Substitutions in an antibody Fv designed against a PepSY domain-containing protein

The target is a PepSY domain-containing protein from Alphaproteobacteria: MTGSTYATGKPLPPRDQWVPRVFHRLSDAGAPMFYVIDLPADDDVSVHAELNPGTLKIEDALTGEVLWSLQ

The starting Fv, with its heavy chain (HC) and light chain (LC) each numbered sequentially, is: VH: QVQLVQSGAEVKKPGSSVKVSCKASGYDFTDSSYSWVRQAPGQGLEYLGIILPLLGLTNYNEKFKGRVTITADKSTSTAYMELSSLRSEDTAVYYCARADLRSRGWPFDIDVWGQGTMVTVSS VL: DVVMTQSPLSLPVTLGQPASISCRSSQSLLLFNGETYLYWFQQRPGQSPRRLIYKVSNRDSGVPDRFSGSGSGTDFTLKISRVEAEDVGVYYCMQSSQLPITFGQGTKLEIK

The predicted pose of the binder on its target:
């Protein structure tokens, strides 16, 4: 996510091609909440869901497309 | 041209509510987020909250303890901020502000400000 | 809430001399994506704020190159290399790495 390359060694896109992704989860109190991370457009969002247990849904903030959701 | 045009000045009594409008023009309304920030006379800037109209998502500054409600009307390209249970310390200029999601992507940026709406709360 | 502390709060400067404004956050503004969402705004008397610098060091279009931003983590600086009469106003830092968005107290720049 940081620097000029993915962990695989592939170059990251220029930062002006990064897009906001909206992550939905529940708070510790069980209320719906969201946060936003600016990520490369070709990033595999399922990896982020695995690294952040409790993620319910990930959307593209520009289009509203659901990119990943918990089964 | 990208513009945010706010409703006119308001004079309110303590305990009442005010609703300020912010009309966007020059771009697709849902390509941006909209934040509300206030400035009491001679004071600094204070964040109230944000709306992402495409997704219908809001986030509020907890400091206002549920007194602030932010909404959007996509059909009129207008964001609204309502502040209830007004007190004299709510006297301020209220700004709407946007972040262009298409160009820089971060919804919690501010790249354009409205002209401000003076709200005076006095008995 | 992230507290943003500016120094100085009042900055009288001789025309043509440099100026420097410090902004310190109560916690790091660096996110795991490598970005730091730290901004500088200028508010001229009687006007709405105007963005000068986004993401620590990027100058907005139309902002003179005498303005520069720097810093990392918790310590950030806005510099004006040669102050001009039009630079009079109040300067605010803002962070949006953490919600709620928070601003510094403002630094009033005056020509002495």
């Amino acid at each position: 996510m940081t620097g000029s390359t993915y962990a695989t060694g592939k170059p990251l896109p220029p930062r002006d091609q990064w897009v906001p992704r909206v992550f939905h989860r529940l708070s510790d109190a069980g209320a719906p909440m969201f946060y936003v991370i600016d990520l490369p457009a070709d990033d595999d969002v399922s990896v982020h869901a695995e690294l952040n247990p409790g993620t319910l849904k990930i959307e593209d903030a520009l289009t509203g497309e659901v990119l990943w959701s918990l089964q | 041209q990208v513009q945010l045009v706010q409703s006119g000045a308001e004079v309110k009594k303590p305990g009442s509510s005010v609703k300020v409008s912010c009309k966007a023009s020059g771009y697709d309304f849902t390509d941006s987020s909209y934040s509300w920030v206030r400035q009491a006379p001679g004071q600094g800037l204070e964040y109230l909250g944000i709306i992402l109209p495409l997704l219908g998502l809001t986030n509020y500054n907890e400091k206002f303890k549920g007194r602030v409600t932010i909404t959007a009307d996509k059909s009129t390209s207008t964001a609204y901020m309502e502040l209830s249970s007004l007190r004299s310390e709510d006297t301020a200029v209220y700004y709407c502000a946007r972040a262009d999601l298409r160009s820089r992507g971060w919804p919690f940026d501010i790249d354009v400000w409205g002209q401000g709406t003076m709200v005076t709360v006095s008995s | 809430d992230v507290v943003m502390t500016q120094s100085p709060l009042s900055l009288p400067v001789t025309l043509g001399q440099p100026a420097s404004i410090s902004c310190r956050s109560s916690q790091s503004l660096l996110l795991f994506n490598g970005e730091t969402y730290l901004y500088w705004f200028q508010q001229r008397p009687g006007q709405s704020p105007r963005r000068l610098i986004y993401k620590v060091s990027n100058r907005d279009s139309g902002v003179p190159d005498r303005f520069s931003g720097s810093g990392s983590g918790t310590d950030f600086t806005l510099k004006i290399s040669r102050v001009e009469a039009e630079d009079v106003g109040v300067y605010y830092c803002m962070q949006s790495s953490q919600l709620p968005i928070t601003f510094g107290q403002g630094t009033k720049l005056e020509i002495k």

All structures and all effects of sequence changes described here are computational predictions, not measurements.

The first mutant combines HC Leu57Met in CDR-H2 with HC Leu101Gln in CDR-H3. It is compared with the reference, meaning the best design so far. For now this is the starting Fv, which cannot be placed reliably on the target, so neither leucine has known contacts. The mutant ranks lower. Its placement is also uncertain, and the effect of a more flexible side chain at HC 57 cannot be separated from that of a polar one at HC 101.

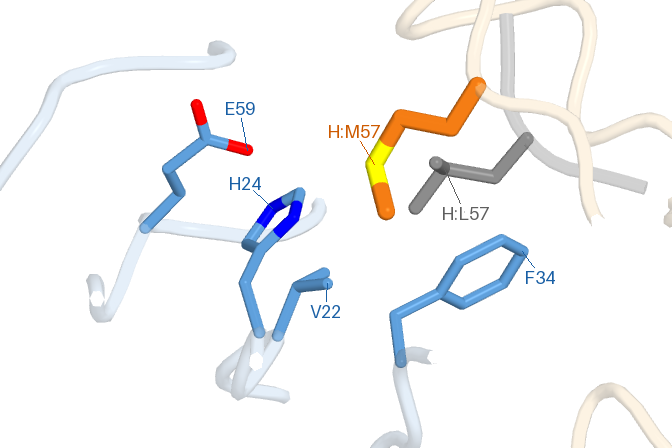
HC Leu57Met, with the old side chain in gray, the new one in orange, and target Val22, His24, Phe34 and Glu59 in blue. The close-ups each come from a single predicted structure, whose polar contacts are dashed; the text goes by what most predictions agree on, which may be fewer bonds.

LC Phe32Asn replaces an aromatic residue of CDR-L1, whose partners are likewise undefined, with a small amide. Predicted affinity decreases, and the phenylalanine stays. No dependable binding geometry emerges, so the loss of useful hydrophobic surface is only a possible explanation.

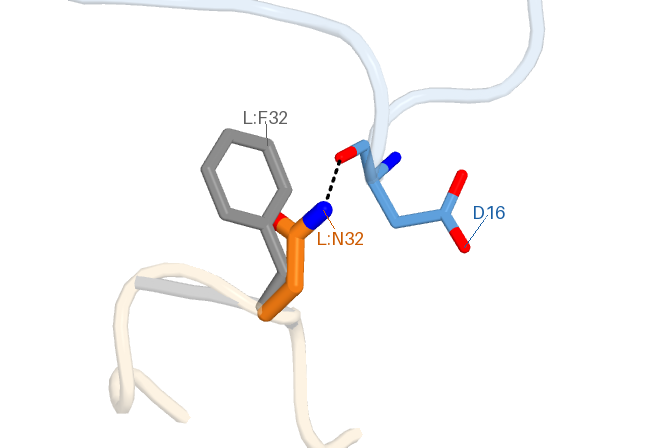
LC Phe32Asn with target Asp16, the old binder superimposed on the new pose.

HC Arg102Phe exchanges a positive charge in CDR-H3 for an aromatic ring. The arginine has no assignable partner in the reference. This mutant underperforms in silico and is set aside. Its position on the target remains unresolved, leaving no contacts to explain the result.

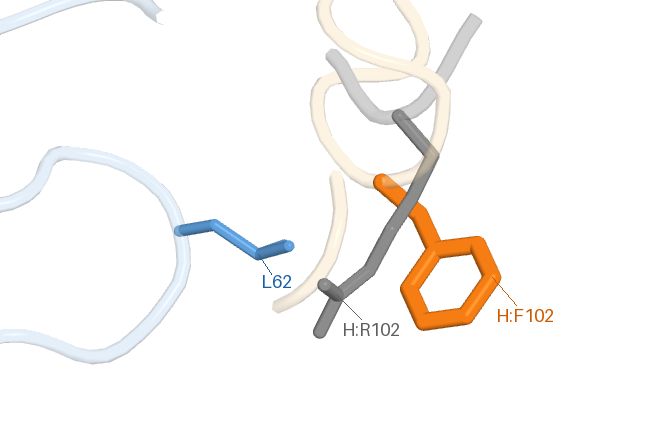
HC Arg102Phe, shown with target Leu62.

HC Leu57Lys changes the CDR-H2 leucine alone, its contacts still unknown. The modelled interaction gets weaker, and the starting Fv remains the reference. Although the lysine cannot be located against the target with confidence, the comparison suggests that a long, charged side chain suits this position less well than leucine.

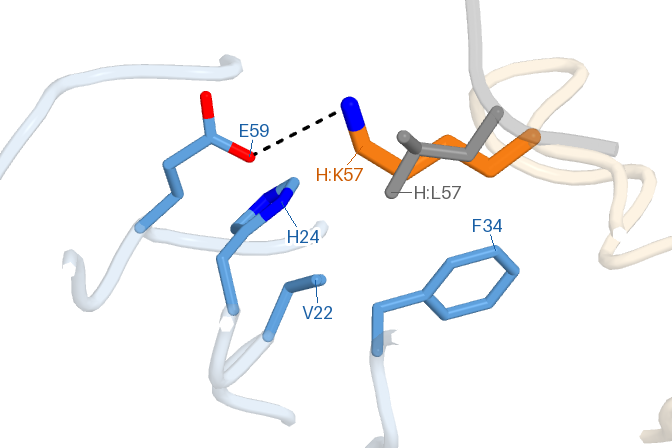
HC Leu57Lys, shown with target Val22, His24, Phe34 and Glu59.

LC Phe32Leu keeps a hydrophobic residue in CDR-L1 but removes the ring, for which no partner is yet established. The substitution is predicted to destabilize the complex and is dropped. The geometry is again uncertain. Since both asparagine and leucine fall short of phenylalanine, the size or flat shape of the ring may matter beyond simple hydrophobicity.

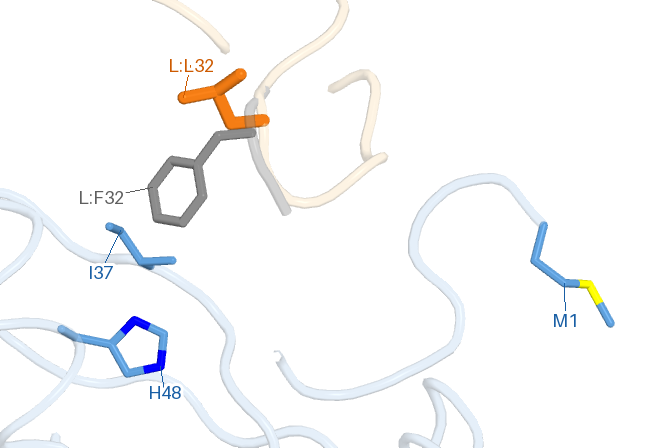
LC Phe32Leu, shown with target Met1, Ile37 and His48.

HC Pro107Asn replaces a CDR-H3 proline that has no defined contacts. The mutant ranks higher and becomes the reference. The Fv now adopts a credible position on the target, with HC Asn107 just grazing target Val36. So light a contact seems unlikely to account for the gain. Proline restricts the backbone and lacks an amide hydrogen, and replacing it may let the loop take a shape that fits the target better.

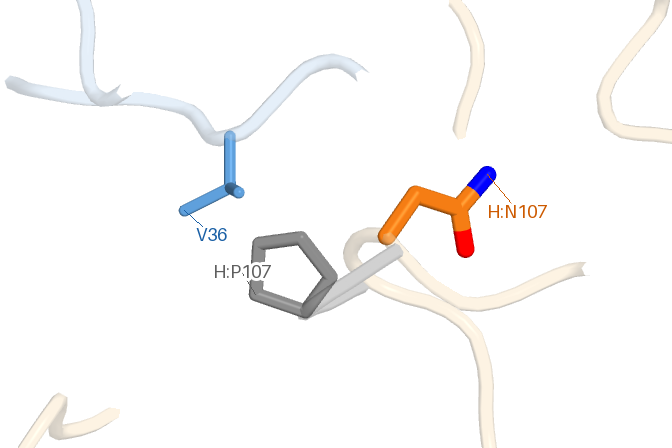
HC Pro107Asn with target Val36, the old binder superimposed on the new pose.

On this background, HC Leu57Val is paired with HC Leu101Ile. In the reference, HC Leu57 rests against target His24 and Phe34, both in strands, while HC Leu101 brushes target Pro20 and Leu62. Predicted affinity decreases sharply, and both leucines are kept. The mutant no longer has a reliable placement. Valine and isoleucine both branch at the beta carbon, which moves bulk toward the backbone and may disturb the fit, but either substitution or both could be responsible.

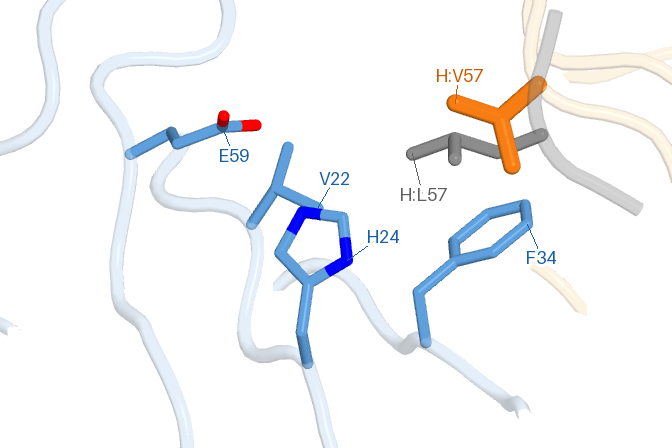
HC Leu57Val, shown with target Val22, His24, Phe34 and Glu59.

HC Leu57Phe puts an aromatic ring in place of the leucine that lies against target His24 and Phe34. The mutant ranks far lower than the reference and is discarded. Here too the binding geometry becomes uncertain, this time through a single substitution. Aromatic neighbours do not guarantee a place for another ring, and the site probably favors the particular size and shape of leucine.

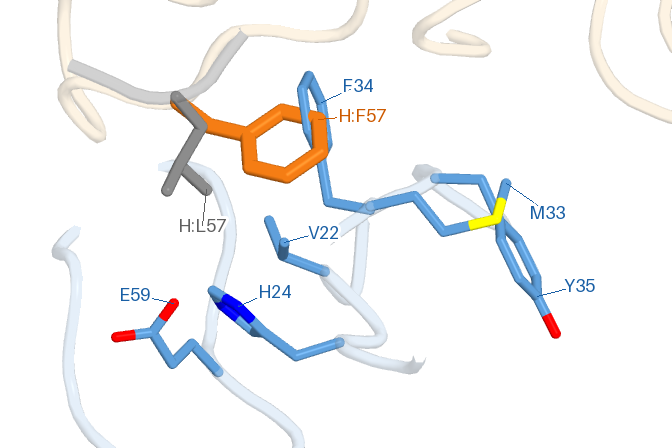
HC Leu57Phe superimposed on the earlier design's pose, with target Val22, His24, Met33, Phe34, Tyr35 and Glu59.

LC Glu35Asp shortens an acidic side chain of CDR-L1 by one methylene group. The glutamate lies along target Arg15 and forms a salt bridge with it. The modelled interaction gets stronger, and the substitution is carried forward. Aspartate keeps the salt bridge without the accompanying packing. A shorter side chain has less freedom to lose on binding, so it may make the same charge pair at a lower cost.

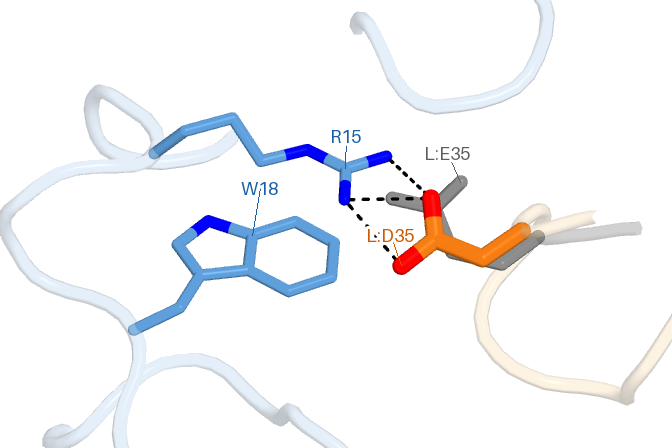
LC Glu35Asp, shown with target Arg15 and Trp18.

The next mutant removes two aromatic rings, through HC Phe108Leu in CDR-H3 and LC Tyr37Asn in CDR-L1. HC Phe108 sits against target Phe34 and Tyr35, whereas LC Tyr37 makes only glancing contact with target Ile37 and Asp38. The double mutant outperforms the reference in silico and takes its place. HC Leu108 now meets target Val36, LC Asn37 has no persistent target contact, and HC Arg104 gains packing against target Asp16. Smaller side chains may allow the loops to settle more comfortably, although neither substitution can be credited alone.

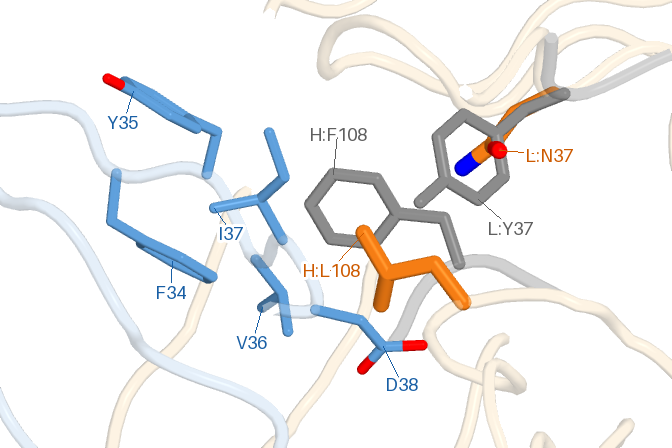
HC Phe108Leu and LC Tyr37Asn, shown with target Phe34, Tyr35, Val36, Ile37 and Asp38.

HC Leu57Ile is next combined with HC Arg104Ala. The leucine contacts target His24 and Phe34, and the CDR-H3 arginine lies against target Asp16 in a salt bridge. Together the substitutions are predicted to destabilize the complex, so neither is adopted. Isoleucine reaches the same two residues, and alanine still touches target Asp16 but cannot pair with its charge. The missing salt bridge is a plausible cause, as is the altered branching at HC 57.

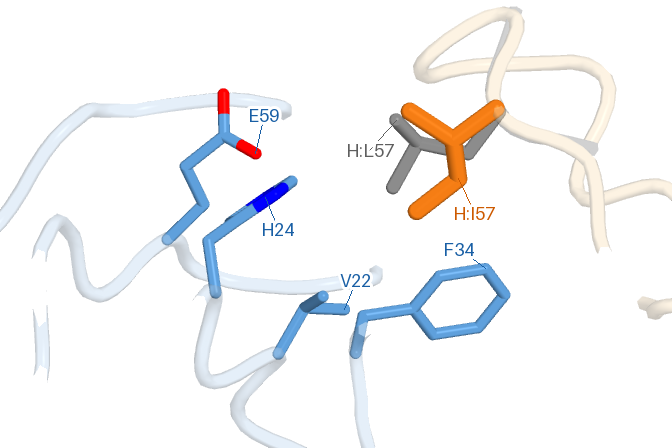
HC Leu57Ile, shown with target Val22, His24, Phe34 and Glu59.

HC Asn107Arg introduces a positive charge where the asparagine, in the current reference, contacts target Val36 and hydrogen bonds to target Asp38. Predicted affinity is essentially unchanged, and the asparagine stays. Arginine lies against target Pro20 and Asp38 and forms a salt bridge with the latter, while the backbone hydrogen bond from HC Trp106 to that aspartate disappears. The new charge pair may simply compensate for the interactions it displaces.

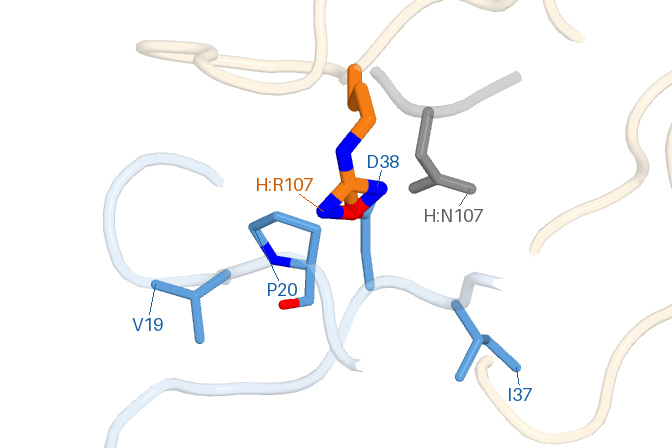
HC Asn107Arg with target Val19, Pro20, Ile37 and Asp38, the old binder superimposed on the new pose.

A triple mutant joins HC Asp28Thr and HC Ser32Ala in CDR-H1 with HC Trp106Gly in CDR-H3. Neither CDR-H1 residue contacts the target consistently, and the tryptophan uses its backbone to hydrogen bond to target Asp38. Predicted affinity increases, and all three substitutions enter the reference. HC Thr28 and Ala32 still lack steady contacts, and HC Gly106 only skims target Arg15 and Asp38. Elsewhere, HC Leu101 settles against target Leu62, while LC Leu31 loses its contact with target Ile37. Glycine may let CDR-H3 rearrange favorably, but indirect effects of the CDR-H1 substitutions cannot be excluded.

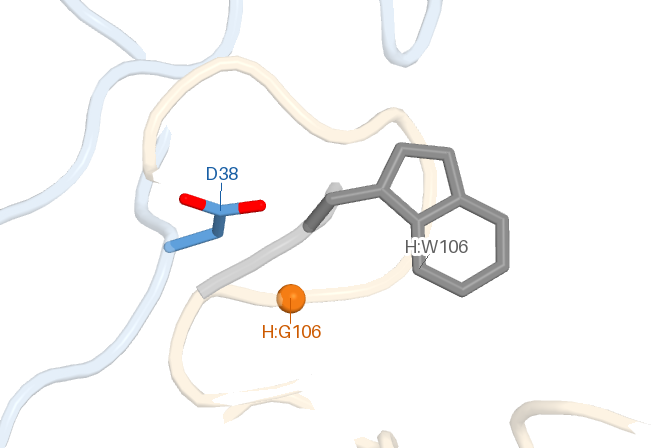
HC Trp106Gly, shown with target Asp38.

HC Leu101Val shortens the side chain that now rests on Leu62, in a loop of the target. The modelled interaction gets much weaker, and the reference stands. Valine contacts target Pro20 and Ala61 as well as Leu62, so a wider set of neighbours need not mean a better design. The contacts do not explain the loss; leucine's longer reach, or its lack of a beta branch, may be what matters.

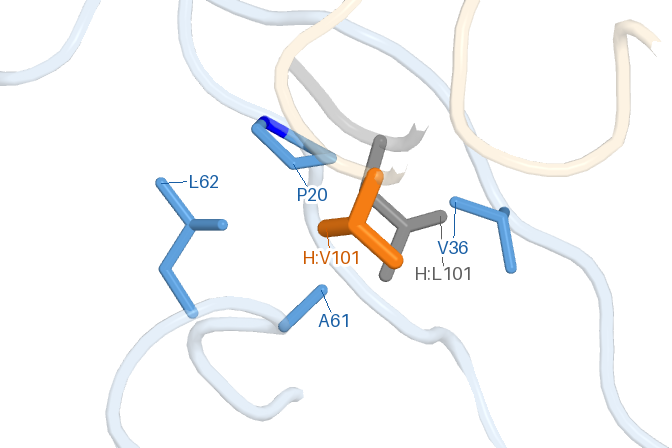
HC Leu101Val, shown with target Pro20, Val36, Ala61 and Leu62.

HC Leu101Thr replaces the same partner of target Leu62 with a small side chain bearing a hydroxyl group. This mutant underperforms in silico by a wide margin and is not retained. Threonine makes only faint contact with target Pro20 and Leu62. HC Asn107 loses its packing against target Pro20, although LC Lys55 gains a salt bridge to target Asp38. Because nonpolar valine also fares badly, their shared short, beta-branched shape is a likelier cause than polarity alone.

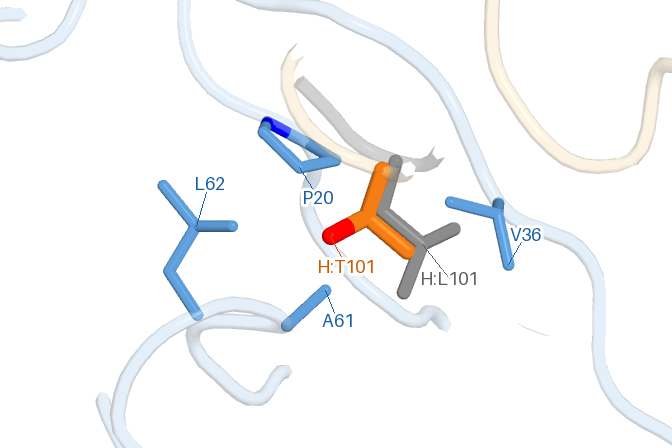
HC Leu101Thr, shown with target Pro20, Val36, Ala61 and Leu62.

The best design overall carries HC Asp28Thr, Ser32Ala, Trp106Gly, Pro107Asn and Phe108Leu, together with LC Glu35Asp and Tyr37Asn. It ranks far higher than the starting Fv, and its interface is predicted with confidence.

Its sequence is: VH: QVQLVQSGAEVKKPGSSVKVSCKASGYTFTDASYSWVRQAPGQGLEYLGIILPLLGLTNYNEKFKGRVTITADKSTSTAYMELSSLRSEDTAVYYCARADLRSRGGNLDIDVWGQGTMVTVSS VL: DVVMTQSPLSLPVTLGQPASISCRSSQSLLLFNGDTNLYWFQQRPGQSPRRLIYKVSNRDSGVPDRFSGSGSGTDFTLKISRVEAEDVGVYYCMQSSQLPITFGQGTKLEIK

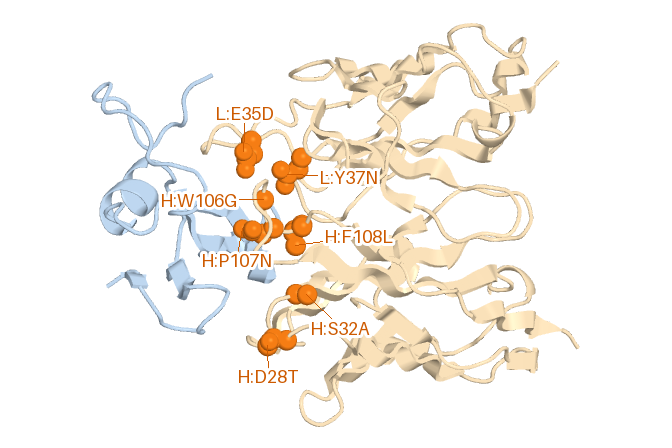
The whole final complex, with the target in pale blue, the binder in pale orange, and side chains that differ from the start as orange spheres.

Against this target, the predictions favor a largely hydrophobic surface laid across the strands and the loop around target Leu62. CDR-H2 supplies much of it. HC Leu57 meets target His24 and Phe34, and that phenylalanine is also contacted by HC Leu52, HC Asn59 and LC Leu99. HC Leu55 covers target Val22, Glu59 and Gly64, while HC Asp31, Leu54, Leu101 and Arg102 gather around target Leu62. HC Leu108 rests on target Val36, and the ring of LC Phe32 lies among target Phe23, Tyr35, Ile37, Leu39 and Asn52. Single substitutions support leucine at HC 57 and HC 101 and, in the starting background, phenylalanine at LC 32 and arginine at HC 102. The other positions in this group are not tested individually.

Polar contacts complete the modelled interface. Target Arg15 pairs with an acid at LC 35, preferably aspartate. Target Asp38 hydrogen bonds through its backbone to LC Asn33 and also pairs with HC 107, where asparagine is preferred to proline and arginine serves about as well as asparagine. Smaller residues at HC 106, HC 108 and LC 37 are favored in the combinations tried, and keeping HC Arg104 is prudent, although its role is not isolated. The predictions argue against proline at HC 107, lysine or phenylalanine at HC 57, phenylalanine at HC 102, removal of the ring at LC 32, and short, beta-branched side chains at HC 101.